Q: The target is RNA pyrophosphohydrolase from Streptomyces, and the binder is a nanobody.

Target: MTDLLPTAEWLASLPQVVAVGAMLVTDEDGLMLLVKANYGSATWQFPGGMLDLGEYPTVCAERELAEETGLTCQAAGLLAVMWHIPKESTGGRAVVQFLFDGGRVPASTSVRLQTSELSEARWVRMAEAMTLLDAKRGAWLEAALAAQRGESVRLVAR

Starting nanobody: QVQLVESGGGLVQAGGSLRLSCAASESLSSFYEMGWFRQAPGPEREFVATINTKNGSTYYRNSVKGRFTISRDNAKNTVYLQMNNMKPEDTAVYYCAALRRPADWFDFMFGYWGQGTQVTVSS

Backbone model:
Amino acid sequence: MTDLLPTAEWLASLPQVVAVGAMLVTDEDGLMLLVKANYGSATWQFPGGMLDLGEYPTVCAERELAEETGLTCQAAGLLAVMWHIPKESTGGRAVVQFLFDGGRVPASTSVRLQTSELSEARWVRMAEAMTLLDAKRGAWLEAALAAQRGESVRLVAR
Amino acid sequence: QVQLVESGGGLVQAGGSLRLSCAASESLSSFYEMGWFRQAPGPEREFVATINTKNGSTYYRNSVKGRFTISRDNAKNTVYLQMNNMKPEDTAVYYCAALRRPADWFDFMFGYWGQGTQVTVSS
Repeated sequence: MTDLLPTAEWLASLPQVVAVGAMLVTDEDGLMLLVKANYGSATWQFPGGMLDLGEYPTVCAERELAEETGLTCQAAGLLAVMWHIPKESTGGRAVVQFLFDGGRVPASTSVRLQTSELSEARWVRMAEAMTLLDAKRGAWLEAALAAQRGESVRLVAR
Repeated sequence: QVQLVESGGGLVQAGGSLRLSCAASESLSSFYEMGWFRQAPGPEREFVATINTKNGSTYYRNSVKGRFTISRDNAKNTVYLQMNNMKPEDTAVYYCAALRRPADWFDFMFGYWGQGTQVTVSS
């Protein structure tokens, strides 16, 4: 038997990673778009979600932004990555999250909220974003803003 | 309001089998993933098995692979855990859990939980 293709058993034994695509969208006044889940812990987050099978992370981020907010923005570049080590709460899987630059939209751009899953969308300045986001998402935002200023793309590990 | 109701727990001899059921109050397709978790005396509830409700993919804790099988019946809005060749270390309260379509994807947390059903494996 050739070893060119892995067996199904070997593939099933490999660690699993769940991948997420997310978008940092800003307006012309420098406000950033956050959304709030309407279930679970009801946390504030960047627009985004899980990759579909075979989906590239940028395509995921664009699709989720459109589904959640009605906005159509292209993912211009990678700003930051967040890694979560496996936990019982993730079903023993690591999570990798990509935050892409969604560019700027006109000030006061309206959002068409996906109310089946989200309770609110808000355009916020950095100071308010840091009060709404938990510490790890706040660190992720800080890394993203540094990358927008020309610093290296960071991996934020947790 | 989502409700998850477990059943099928009880006492079983080592080497025996039990089947747990979790009836959901809405269509399984309204969730991204469902699963079973368990808690023995100790600080942490541990995952046992999960099933992706869109494509049916399953994932198991290593210590239960080959012994436990998670499955679903979409018509009955029910997820099952078939537990074979049970061991005393499987003794725990078993909880059904569900993850809604992930608006809360950063933490990937199961947001809905049943009340739990006791499983006891006697030696």

What is the site like?

A: It combines hydrophobic target residues such as V20, M50, M82 and W140 with charged ones such as E88, R93, K136 and R137. All structures and binding effects here come from computer modelling, not measurement. Numbering runs sequentially along each chain, without an antibody scheme, and each variant is compared with the parent, the best design so far.

Q: What do the binder replacements Y59→L/W105→M/F106→W do?

A: Y59 in CDR2 touches target Q16 and R93, while W105 and F106 in CDR3 both meet target W140 and its surroundings. The modelled interaction gets weaker. No reliable pose emerges, and no single replacement can be blamed.

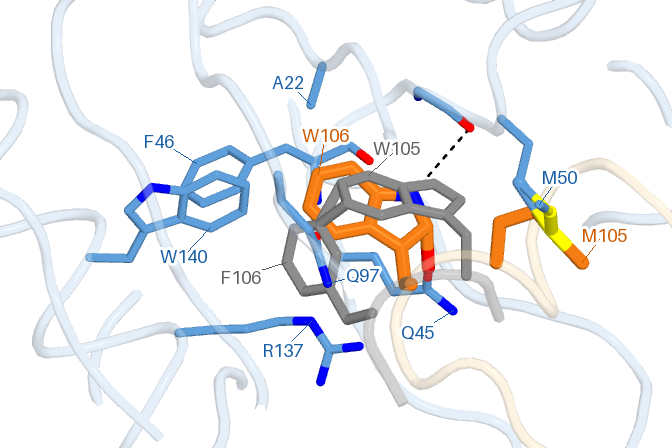
W105→M/F106→W near target F46, Q97 and W140, with old side chains gray, new ones orange and target residues blue. Only one of the repeated predictions is pictured each time, with dashes for its possible hydrogen bonds; the text follows the consensus of the predictions, so the two can differ.

Q: And E33→D, in CDR1?

A: E33 forms a salt bridge with target R93. Shortening it weakens the modelled interaction. The pose is uncertain, but aspartate may not reach as well.

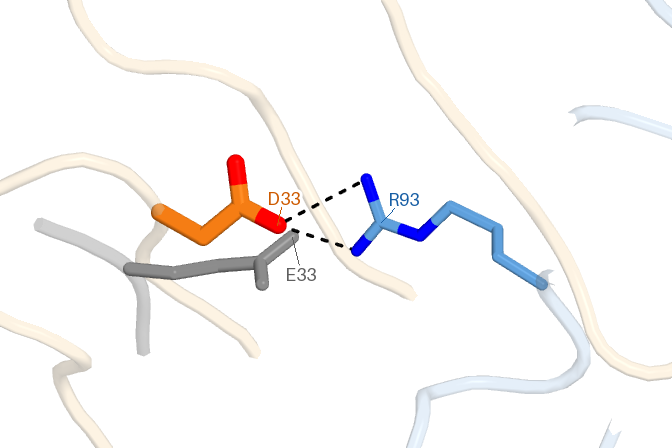
E33→D beside target R93.

Q: What about E33→W?

A: This trades the same salt bridge for a large ring, and the modelled interaction gets weaker. No dependable pose explains it, though both results suggest that charge and length matter together.

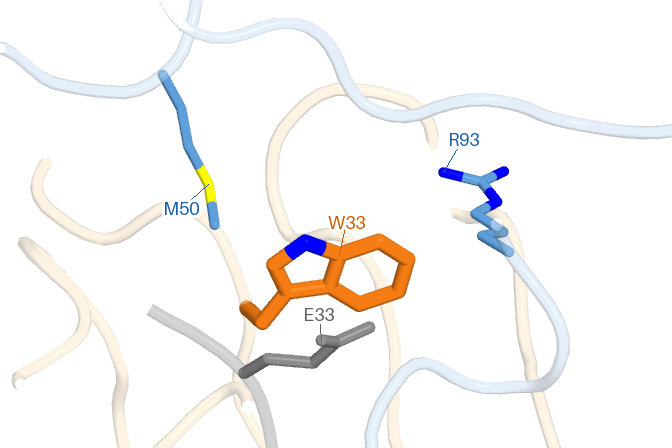
E33→W with target M50 and R93.

Q: How does P102→G fare?

A: P102 in CDR3 rests on target M50. The modelled interaction gets stronger, making this the parent. Glycine only grazes target Y39, G48 and their neighbours, while binder A103 gains packing on target Q45. Added flexibility may let the loop settle.

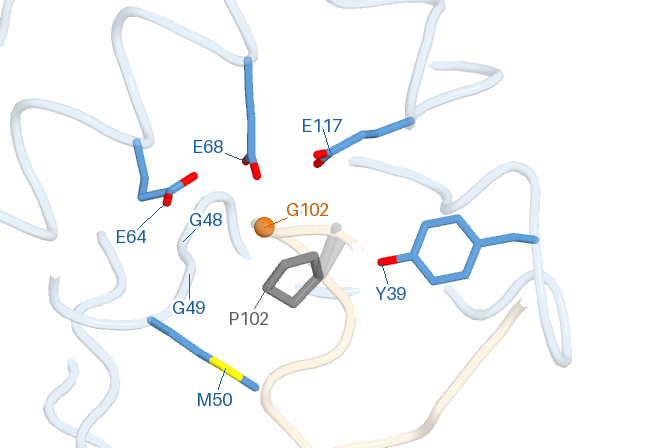
P102→G among target Y39, G48, M50 and E117.

Q: What about R100→L/W105→F/D107→N?

A: In CDR3, R100 touches target E117, W105 lies against target V20 and W140, and D107 pairs with target K136. The modelled interaction becomes much weaker. With three replacements and no trustworthy pose, the cause stays open.

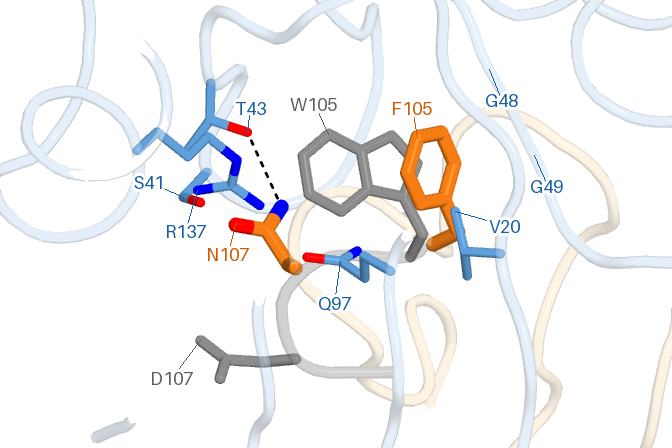
W105→F/D107→N near target V20, Q97 and R137.

Q: And F106→Q?

A: F106 contacts target M82, H84, K136 and R137. Glutamine gives a weaker modelled interaction. Its placement is uncertain, but lost aromatic packing is a plausible cause.

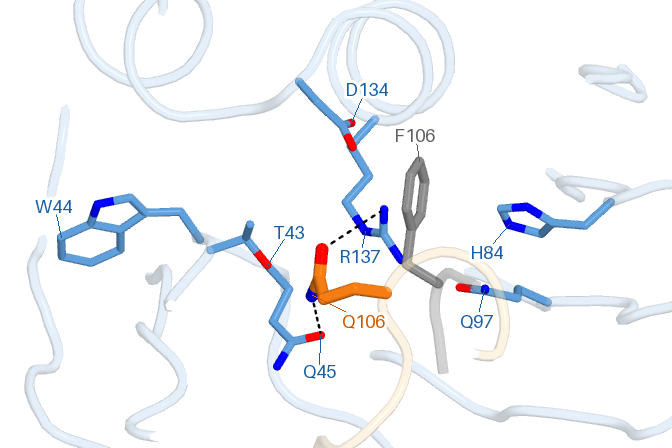
F106→Q with target H84, Q97 and R137.

Q: What does L99→H do?

A: L99 in CDR3 leans on target M50. The modelled interaction strengthens, and H99 is kept. Histidine holds that contact, while binder Y32 gains a hydrogen bond to the target L51 backbone, so the benefit may be indirect.

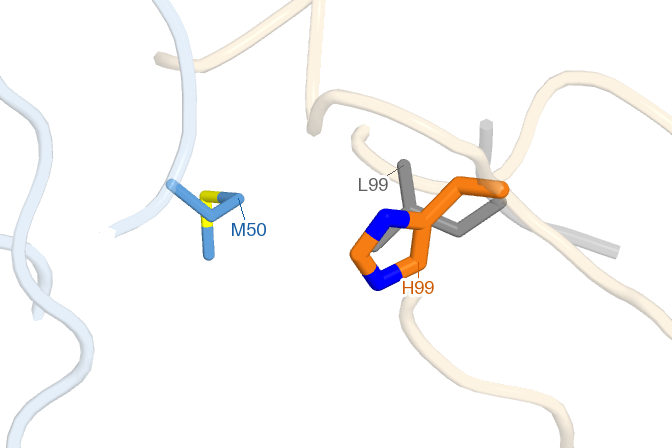
L99→H beside target M50.

Q: How does F106→Q fare on this parent?

A: Here F106 also touches target Q97. The modelled interaction again gets weaker. Glutamine hydrogen-bonds to target Q97 and R137 but leaves M82 and K136, suggesting that polar bonds cannot replace the ring's packing.

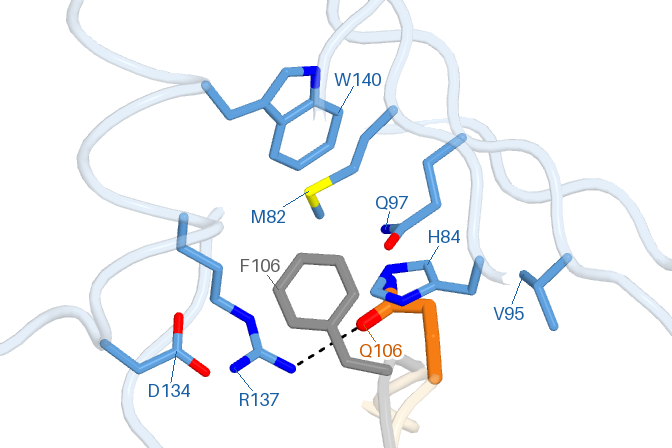
F106→Q among target M82, H84, Q97 and R137.

Q: What about N55→Y/R100→N/G111→V?

A: N55 in CDR2 touches target L53, R100 pairs with target E117, and G111 in CDR3 brushes target Y39. The modelled interaction gets stronger, and all three carry forward. Y55 lies against target D52 and L53, hydrogen-bonding to the latter's backbone. N100 meets target Y39, and V111 skims target G40. Tyrosine's broader contact may help, but its share is not isolated.

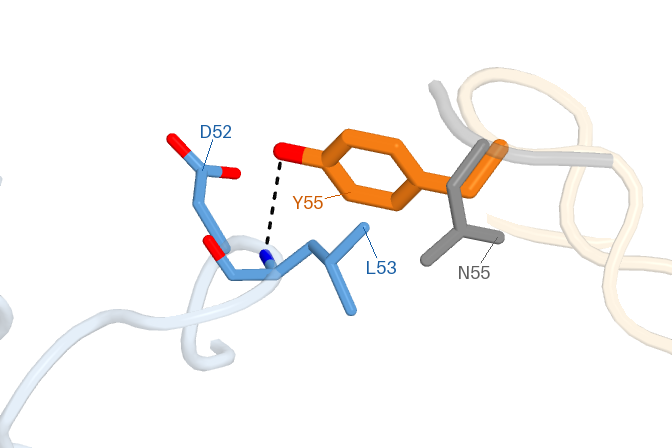
N55→Y beside target D52 and L53.

Q: And T50→M/T58→S/D104→H?

A: In CDR2, T50 hydrogen-bonds to target R93, and T58's backbone to target Q16. D104 in CDR3 bonds to target S41 and T43 and pairs with R137. The result is a weaker modelled interaction. Binder M50 and S58 make little contact, while H104 turns to target Y39 and Q45. Any of the lost polar bonds could matter.

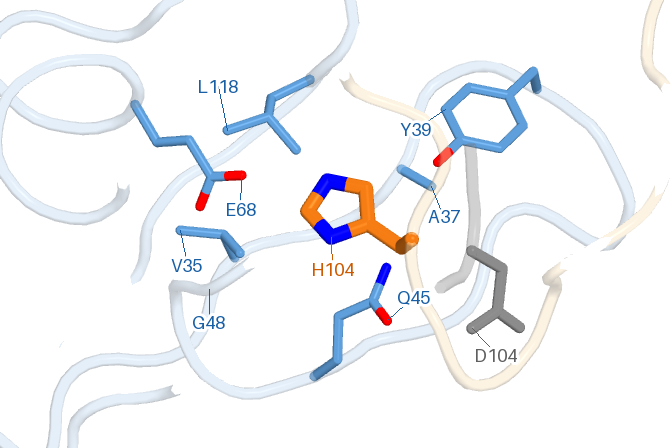
D104→H near target Y39 and Q45.

Q: What happens with R101→P/M109→E?

A: Both lie in CDR3, where R101 grazes target E117 and M109 has no lasting contact. The modelled interaction grows stronger, so this becomes the parent. P101 brushes target M50, and E109 rests on target S89. Loop stiffening or the added contact could be responsible.

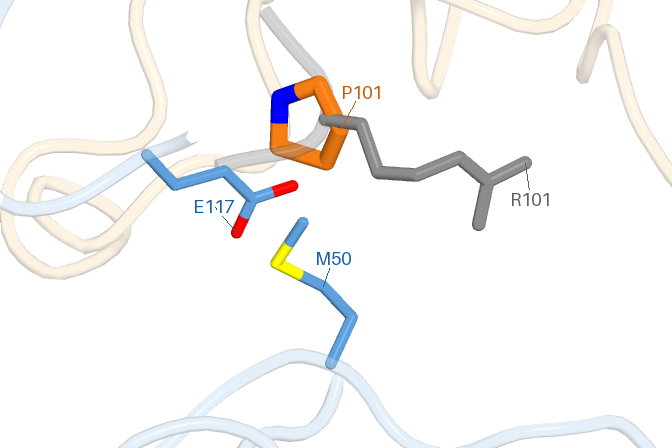
R101→P with target M50 and E117.

Q: And W105→Y?

A: W105 fills a pocket including target V20, A22, Q97 and W140, and hydrogen-bonds to the G48 backbone. Tyrosine weakens the modelled interaction. It bonds to the target F46 backbone instead and loses Q97 and W140, probably because one ring fills less of the pocket.

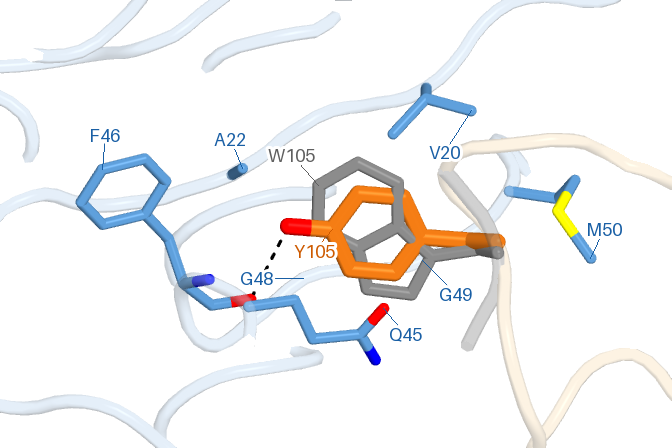
W105→Y among target V20, A22, F46 and G48.

Q: What about G102→K/F106→E?

A: G102 lightly touches target Y39, Q45 and E117, while F106 has broad contacts including target M82 and W140. The modelled interaction gets much weaker. K102 forms salt bridges with target E64 and E68, and E106 with target K136 and R137. These apparently cannot offset packing lost at binder positions 105 and 106.

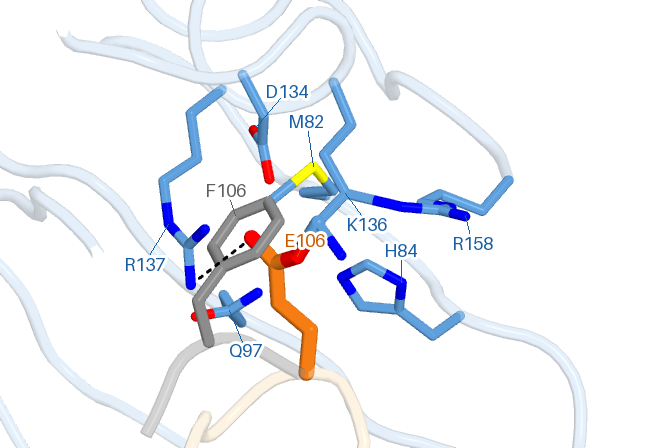
F106→E near target M82, K136 and R137.

Q: How does Y55→R fare?

A: Y55 lies on target D52 and L53. With arginine, the modelled interaction is far weaker. A salt bridge to target D52 forms, but the L53 contacts vanish, as does binder T58's bond to target Q16. Packing seems to outweigh charge pairing here.

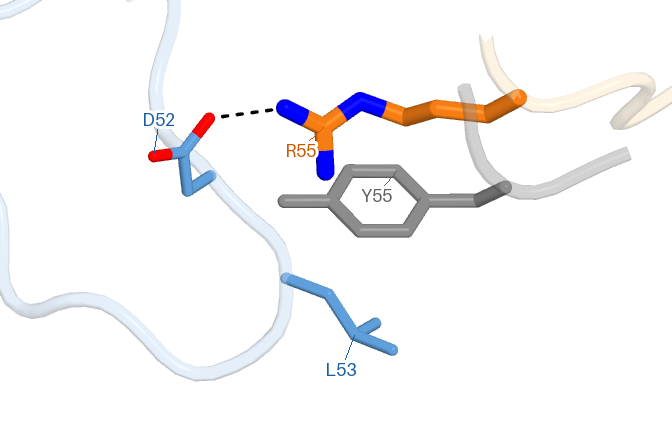
Y55→R beside target D52 and L53.

Q: And Y55→W?

A: Besides that packing, Y55 hydrogen-bonds to the target L53 backbone. The modelled interaction is about unchanged, and the parent stays. Tryptophan covers both target residues without the bond, suggesting that the aromatic surface matters most.

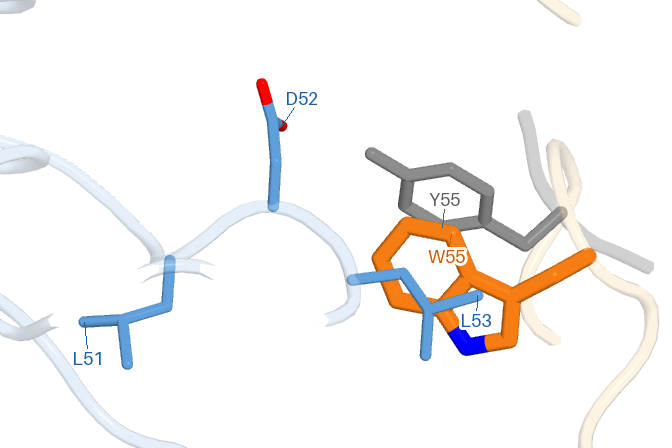
Y55→W with target L51, D52 and L53.

Q: What does F106→Y do?

A: F106 nestles among target M82, H84, Q97, K136, R137 and W140. Adding a hydroxyl makes the modelled interaction weaker. Tyrosine loses target M82, H84 and K136, perhaps because the ring must shift to accommodate it.

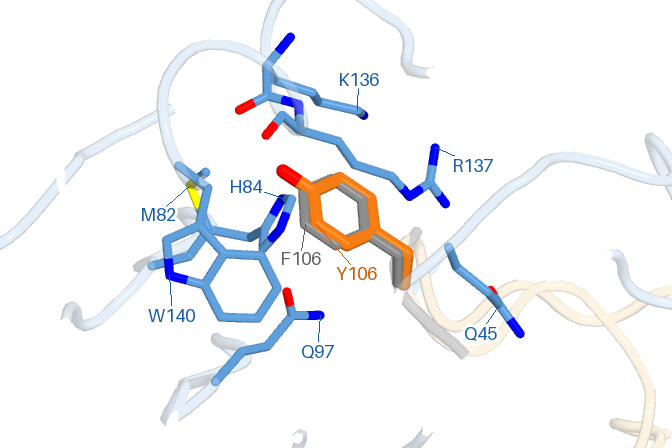
F106→Y among target M82, H84, R137 and W140.

Q: What about V111→M?

A: V111 has no stable target contact in this parent. The modelled interaction gets stronger, and M111 is kept. It meets target Y39, probably thanks to its length. Binder E109 also gains a hydrogen bond to target S89, though Y55 loses target D52.

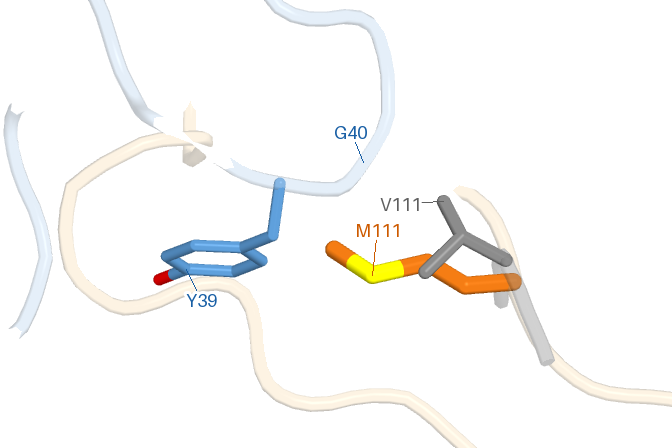
V111→M near target Y39 and G40.

Q: And W105→N?

A: W105 spans its pocket from target V20 to W140. The modelled interaction weakens greatly. Asparagine touches only target Y39, and binder A103 loses several contacts, so emptying the pocket probably unsettles the loop too.

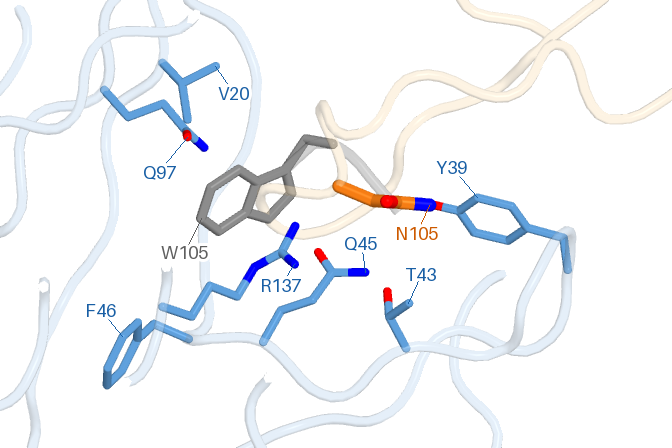
W105→N with target V20, Y39, F46 and Q97.

Q: Which design is best overall?

A: The one carrying N55→Y/L99→H/R100→N/R101→P/P102→G/M109→E/G111→M. Its modelled interaction is much stronger than the starting design's, and its interface is confidently predicted.

Final nanobody: QVQLVESGGGLVQAGGSLRLSCAASESLSSFYEMGWFRQAPGPEREFVATINTKYGSTYYRNSVKGRFTISRDNAKNTVYLQMNNMKPEDTAVYYCAAHNPGADWFDFEFMYWGQGTQVTVSS

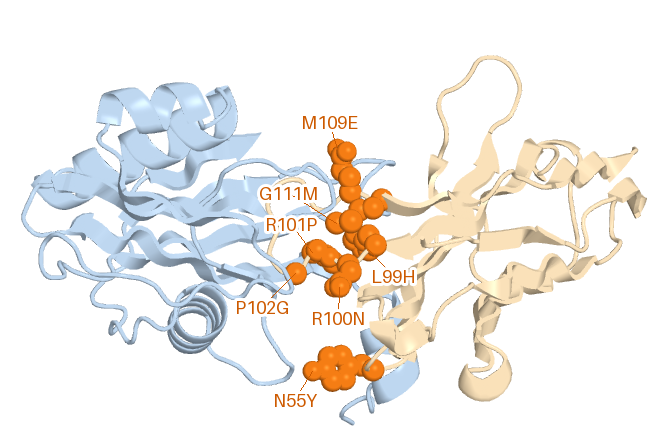
The final complex, with the target pale blue, the binder pale orange and side chains that differ from the start as orange spheres.

Q: What does this target want from a binder?

A: The predictions favor two aromatic anchors in CDR3: tryptophan at 105, filling the pocket around target V20, G48 and W140, and phenylalanine at 106, against target M82 and H84. They also favor glutamate at 33 to reach target R93, and tyrosine or tryptophan at 55 over target L53.

Around the anchors, they prefer histidine at 99, glycine at 102 and methionine at 111. Binder N100, P101 and E109 are supported only as parts of combined replacements.

They disfavor smaller side chains at 105, polar ones at 106, and trading aromatic packing for salt bridges, even where an opposite charge lies close by.